Engineer: How does a helical binder cover exposed hydrophobic side chains while also satisfying the arginines and lysines around them? That is the problem at this site on a thioredoxin family protein from Actinomycetota.

The target is: MKAAQESVRAQVAKRSGKPALIFVGRKRSGPSRRMESLVAWVKVTQKKSLRVVDVDADTNPALVQKLGISMVPALVLVKNRRVLGRLEGRATGRQIDDLIRPHL

The starting 85-residue minibinder is: SKLSKKEIEERLNRIFELFLDLFQAAQDGPLSKSAVKKKYNKIKKQYDELLKLVTDDEENASKFSDDFSDMVLFAEAFEAALERQ

Analyst: All structures and outcomes here are computed predictions, not measurements, and real binding may differ. Initially, binder helices 1 and 3 form the interface. Binder Phe23 rests on target Val53, and binder Phe74 on target Ile22 and Leu63. Around them, the binder's carboxylates pair with target Lys43, Arg51, Lys66 and Arg81.

Engineer: What does Glu9Asp/Asp56Lys do to the binder?

Analyst: The modelled interaction gets stronger, and this becomes the working design. In helix 1, Asp9 keeps the salt bridge to target Arg81 with a side chain one methylene shorter, perhaps sacrificing less flexibility. Binder position 56, in helix 2, has no lasting contact either way, but its charge reversal could also contribute.

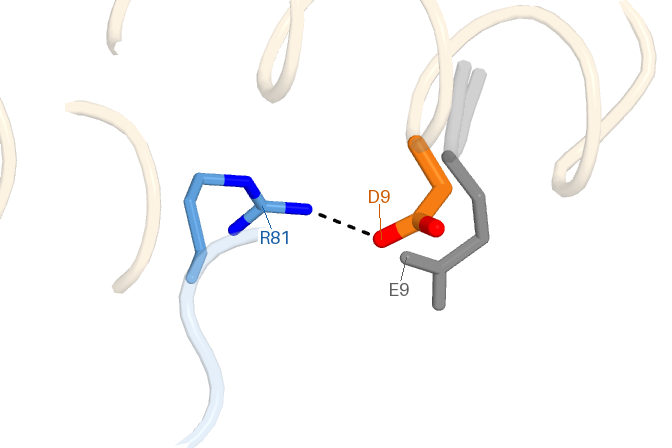
Glu9Asp beside target Arg81, with the old side chain gray, the new one orange and target residues blue. Dashes in these pictures mark polar contacts in a single prediction; a bond that most other predictions lack is treated as absent in the text.

Engineer: How does Leu12Ser/Arg84Lys fare?

Analyst: It comes out far behind in the prediction, with no reliable placement on the target. In the working design, Leu12 lies against target Arg81, and Arg84 in helix 3 pairs with target Asp56. Serine offers less nonpolar surface and lysine lacks arginine's forked group, so either substitution could be responsible.

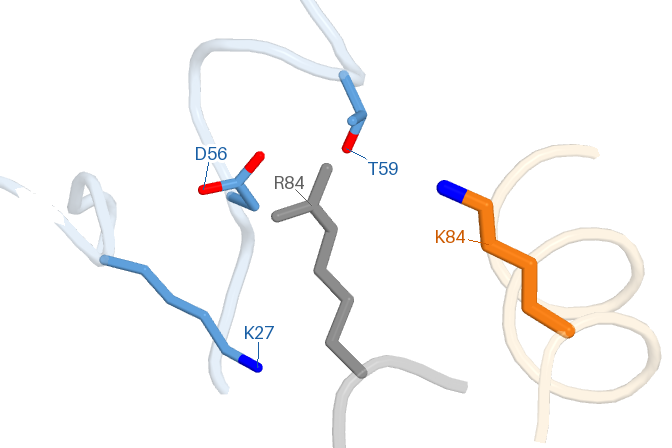
Arg84Lys overlaid on the earlier pose, with target Lys27, Asp56 and Thr59.

Engineer: And Phe16Met/Gln27His/Arg84Glu?

Analyst: This is predicted to impair binding severely, and the bound arrangement is uncertain. Previously, Phe16 touches target Arg81 and Gln27 hydrogen-bonds to the backbone of target Asp54. Glu84 would face target Asp56 with a like charge, a plausible penalty that cannot be separated from the other substitutions.

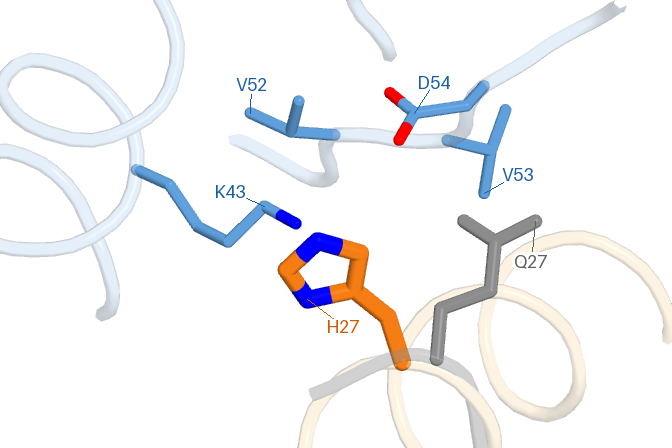
Gln27His overlaid on the earlier pose, with target Lys43, Val52, Val53 and Asp54.

Engineer: What about Asn13Asp/Glu17Met/Asp21Glu, all in helix 1?

Analyst: The modelled interaction gets much weaker. Asp13 swaps a hydrogen bond to target Arg81 for a salt bridge, and Glu21 keeps the pairing with target Arg51, but Met17 loses a hydrogen bond to the target's Gly17 backbone. Binder Leu20 also leaves target Ala20, and binder Gln24 loses its bond to the target's Val52 backbone. Salt bridges apparently cannot make up for these disturbances.

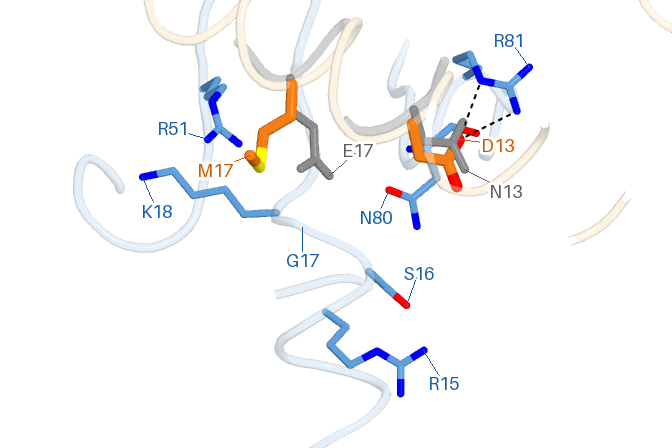
Glu17Met and Asn13Asp among target Gly17, Arg51, Asn80 and Arg81.

Engineer: What happens with Asp28Trp/Leu73Ile?

Analyst: It comes out about level in the prediction, so the working design stays. Trp28 gives up a salt bridge to target Lys43 but lies against target Ala40, Lys43 and Val52, hydrogen-bonding to that valine's backbone. In helix 3, Ile73 retains target Ala62 and Leu63 but loses Lys66. Gains and losses may cancel.

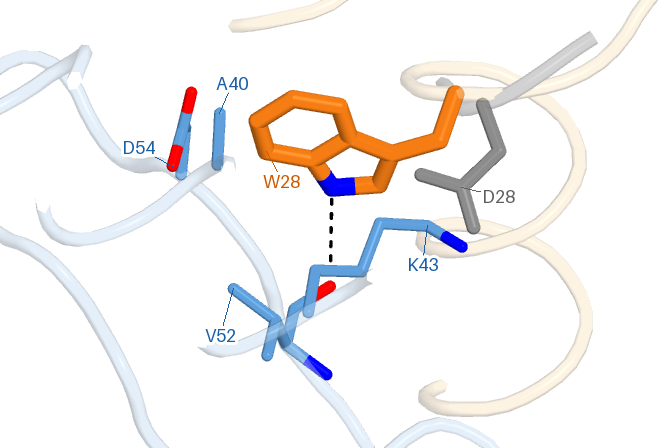
Asp28Trp with target Ala40, Lys43, Val52 and Asp54.

Engineer: How does Asp9Glu/Ser69His compare?

Analyst: It falls far behind in the prediction. Glu9 still pairs with target Arg81, and position 69 in helix 3 has no persistent contact before or after. Binder Glu17 stops resting on target Arg51, but the contacts hardly explain so large a drop.

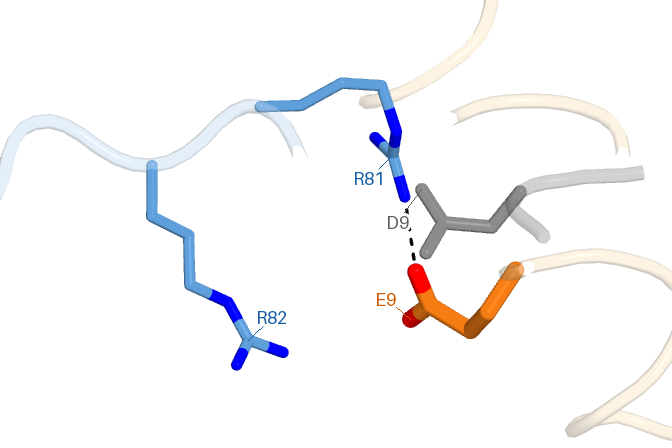
Asp9Glu beside target Arg81 and Arg82.

Engineer: What follows from Asp21Asn/Leu73Tyr/Ala77Val?

Analyst: The modelled interaction is much weaker, and the binder shifts. Neutral Asn21 loses the salt bridge to target Arg51. Binder positions 73 and 77 leave the target patch around Asn60 and Leu63 for target Gly93 and Trp41, respectively, while binder Leu20 loses its packing. The missing charge, the added bulk on helix 3, or both may dislodge it.

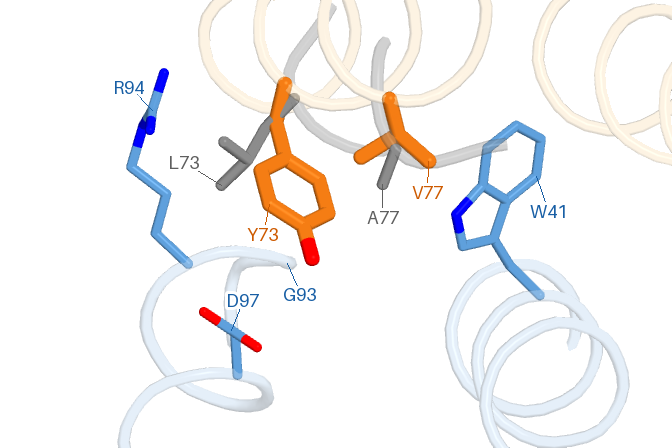
Leu73Tyr and Ala77Val near target Trp41 and Gly93, with the old binder overlaid on the new pose.

Engineer: And Asn13Asp/Thr55Pro/Glu83Lys?

Analyst: These are predicted to impair binding greatly. Asp13 forms a salt bridge with target Arg81 but no longer touches target Asn80. Binder positions 55 and 83 have no stable target partner, although proline, lacking a backbone NH, could disrupt helix 2.

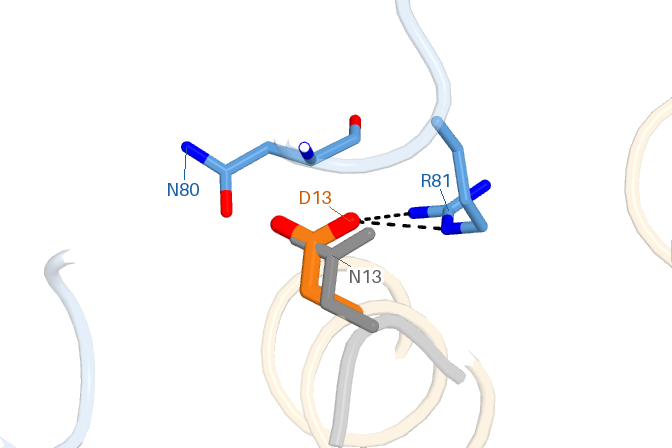
Asn13Asp beside target Asn80 and Arg81.

Engineer: What about Asp70Met/Glu83Lys?

Analyst: This design comes out ahead in the prediction, and both helix 3 substitutions are carried forward. Met70 gives up the salt bridge to target Lys66 but still lies against it, and Lys83 has no regular contact. Methionine may suit lysine's hydrocarbon stem, while an exposed salt bridge often gains little over hydration. Binder Glu17 also settles against target Gly17, and binder Leu20 loses target Ala20 and Val53, so the cause is uncertain.

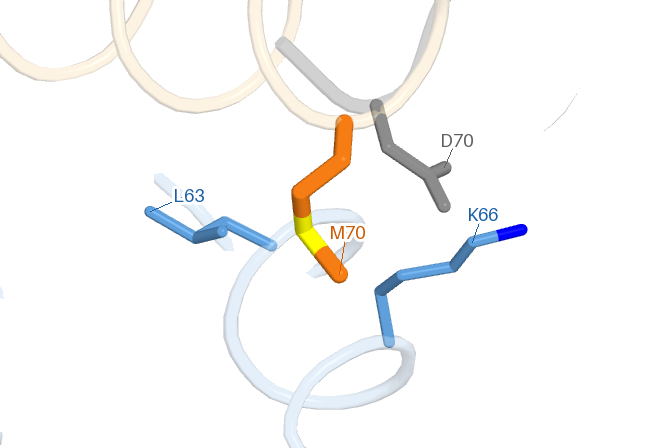
Asp70Met with target Leu63 and Lys66.

Engineer: How does Phe16Trp/Gln27Lys do?

Analyst: The modelled interaction weakens sharply. Trp16 reaches target Val78 as well as Arg81, but Lys27 touches target Asp54 without glutamine's hydrogen bond to its backbone. Binder Asn13 and Glu17 also lose contact with target Asn80 and Gly17, respectively. The extra nonpolar contact seems not to repay these losses.

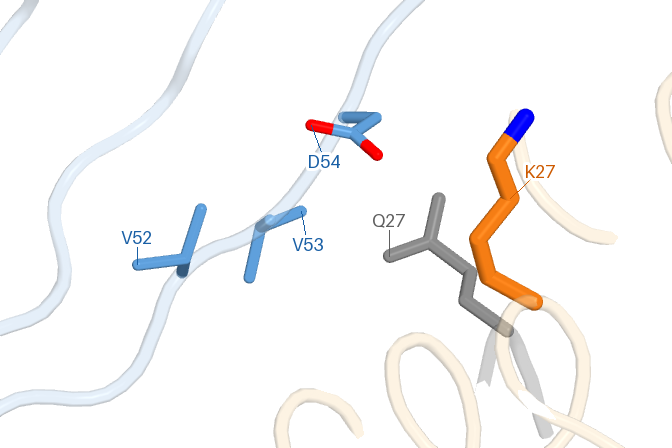
Gln27Lys alongside target Val52, Val53 and Asp54.

Engineer: What is the effect of Leu12Met/Glu17Ile?

Analyst: The prediction puts it far behind. Met12 still leans on target Arg81. Ile17 touches target Ser16 and Arg51 but cannot keep glutamate's hydrogen bond to target Gly17. Its branched side chain may fit poorly here, though Met12 could share the blame.

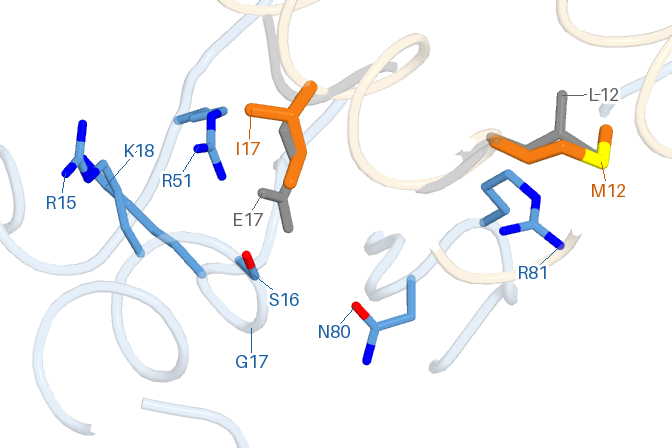
Glu17Ile and Leu12Met with target Ser16, Gly17, Arg51 and Arg81.

Engineer: And Ser4Thr/Leu51Phe?

Analyst: Predicted binding is essentially unchanged, and neither is kept. Binder position 4, in a loop, and position 51, in helix 2, make no sustained target contact in either form. Binder Glu17 loses its packing against target Gly17, apparently at little cost.

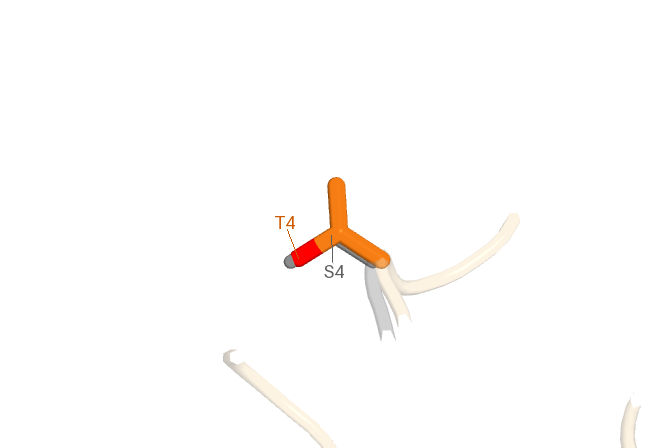
Ser4Thr, with no target residue near enough to draw.

Engineer: What does Phe16Arg/Glu17Arg give?

Analyst: A much weaker modelled interaction, with no dependable pose. The original pair lies against target Arg81, Gly17 and Arg51. Placing two more positive charges by those arginines probably causes repulsion, besides removing an aromatic ring.

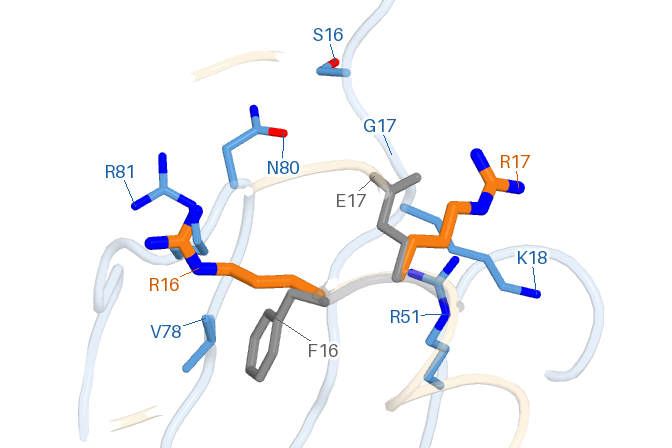
Glu17Arg and Phe16Arg overlaid on the earlier pose, with target Gly17, Arg51, Val78 and Arg81.

Engineer: How about Lys6Met/Asp9Trp?

Analyst: It comes out behind in the prediction. Binder position 6 remains without a settled partner. Trp9 rests on target Asn80 but forfeits aspartate's salt bridge and backbone hydrogen bond with target Arg81, which suggests that bulk is a poor replacement for that pairing.

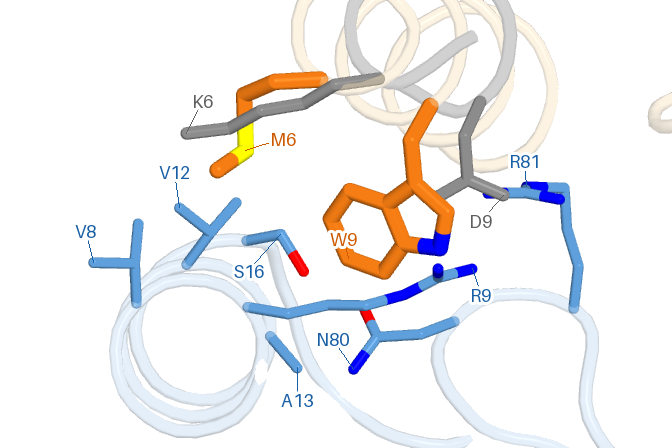
Asp9Trp and Lys6Met with target Arg9, Val12, Asn80 and Arg81.

Engineer: Where does Asn13Tyr/Ala80Leu land?

Analyst: Far behind in the prediction, without a trustworthy bound structure. In the working design, Asn13 fits against target Asn80 and hydrogen-bonds to target Arg81, while binder Ala80 only grazes target Thr59 and Asn60. Either larger replacement might crowd the interface.

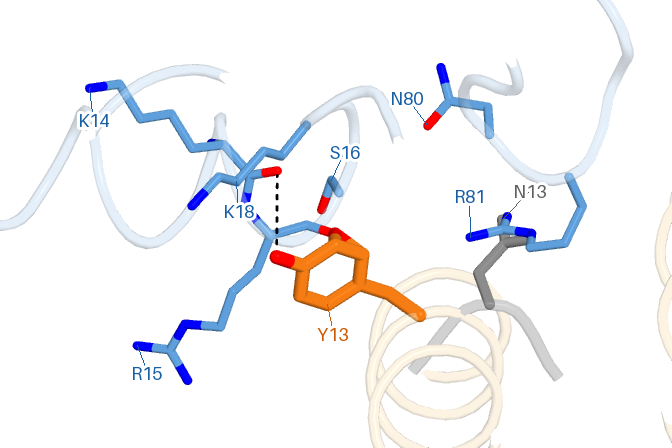
Asn13Tyr overlaid on the earlier pose, with target Ser16, Asn80 and Arg81.

Engineer: What happens with Asp9Glu/Gln27His/Asp66Glu?

Analyst: The combination is predicted to impair binding heavily, and the binder changes position. Glu9 only brushes target Arg81, while Glu66 pairs with target Arg82. His27 lies along target Asp54, Val55 and Asp56 without the former backbone hydrogen bond. The new contacts seem not to compensate for the lost polar ones.

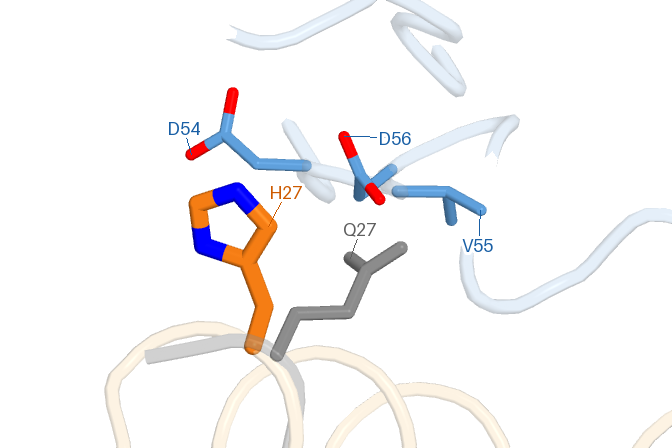
Gln27His near target Asp54, Val55 and Asp56, with the old binder overlaid on the new pose.

Engineer: And Glu10Phe/Glu17Ala/Phe23Trp?

Analyst: These are predicted to improve binding, and they enter the working design. Phe10 trades a salt bridge with target Arg15 for packing against target Arg9, Val12 and Ala13. Binder Glu7 and Arg14 now engage that target helix too. Trp23 extends from target Val53 to Val55. Ala17 sits against target Ser16, so the hydrogen bond to target Gly17 appears dispensable here. Small size may matter at that position, but no substitution can be credited alone.

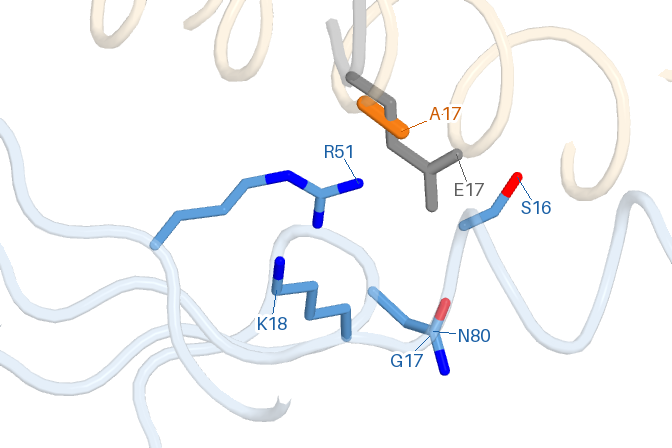
Glu17Ala with target Ser16, Gly17, Lys18, Arg51 and Asn80.

Engineer: How does Asn13Gln/Gln24Trp fare?

Analyst: The modelled interaction gets far weaker. Gln13 touches target Ser16 and Asn80 but loses asparagine's hydrogen bonds to target Asn80 and Arg81. Trp24 stays against target Lys43 and Arg51 but loses the bond to the target's Val52 backbone. Precise hydrogen-bond geometry may count for more here than added surface.

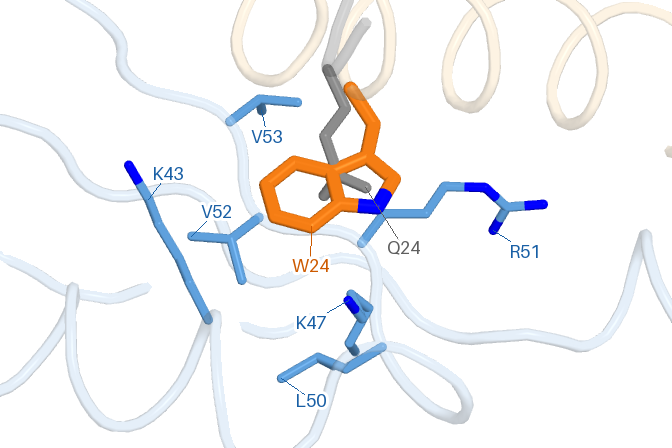
Gln24Trp among target Lys43, Arg51, Val52 and Val53.

Engineer: Which design is best overall?

Analyst: The one carrying Glu9Asp/Glu10Phe/Glu17Ala/Phe23Trp/Asp56Lys/Asp70Met/Glu83Lys. It comes out far ahead of the start in the prediction, with a confidently modelled interface.

Its sequence is: SKLSKKEIDFRLNRIFALFLDLWQAAQDGPLSKSAVKKKYNKIKKQYDELLKLVTKDEENASKFSDDFSMMVLFAEAFEAALKRQ

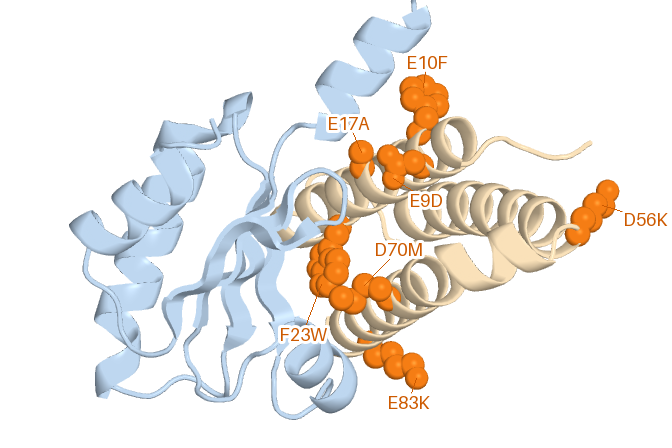
The whole final complex, with the target pale blue, the binder pale orange and side chains that differ from the start as orange spheres.

Engineer: What does this target want from a binder?

Analyst: Because the substitutions come in groups, preferences at single positions are inferences. The predictions favor surrounding target Arg81 with short polar side chains, binder Asp9, Asn13 and Asp67, and nonpolar ones, Leu12 and Phe16. They favor glutamines at binder positions 24 and 27 to hydrogen-bond with the target strand's backbone, and complementary charges: binder Asp21, Asp28 and Arg84 opposite target Arg51, Lys43 and Asp56, respectively.

For packing, they favor aromatics at binder positions 10 and 23, over target Val12 and Val53, together with Leu20 and a small residue at 17. On helix 3, nonpolar Met70, Leu73, Phe74 and Ala77 cover the patch around target Leu63 and Lys66. The predictions argue against designs that lengthen binder Asp9, replace Asn13, give up the glutamines' backbone hydrogen bonds or set like charges face to face.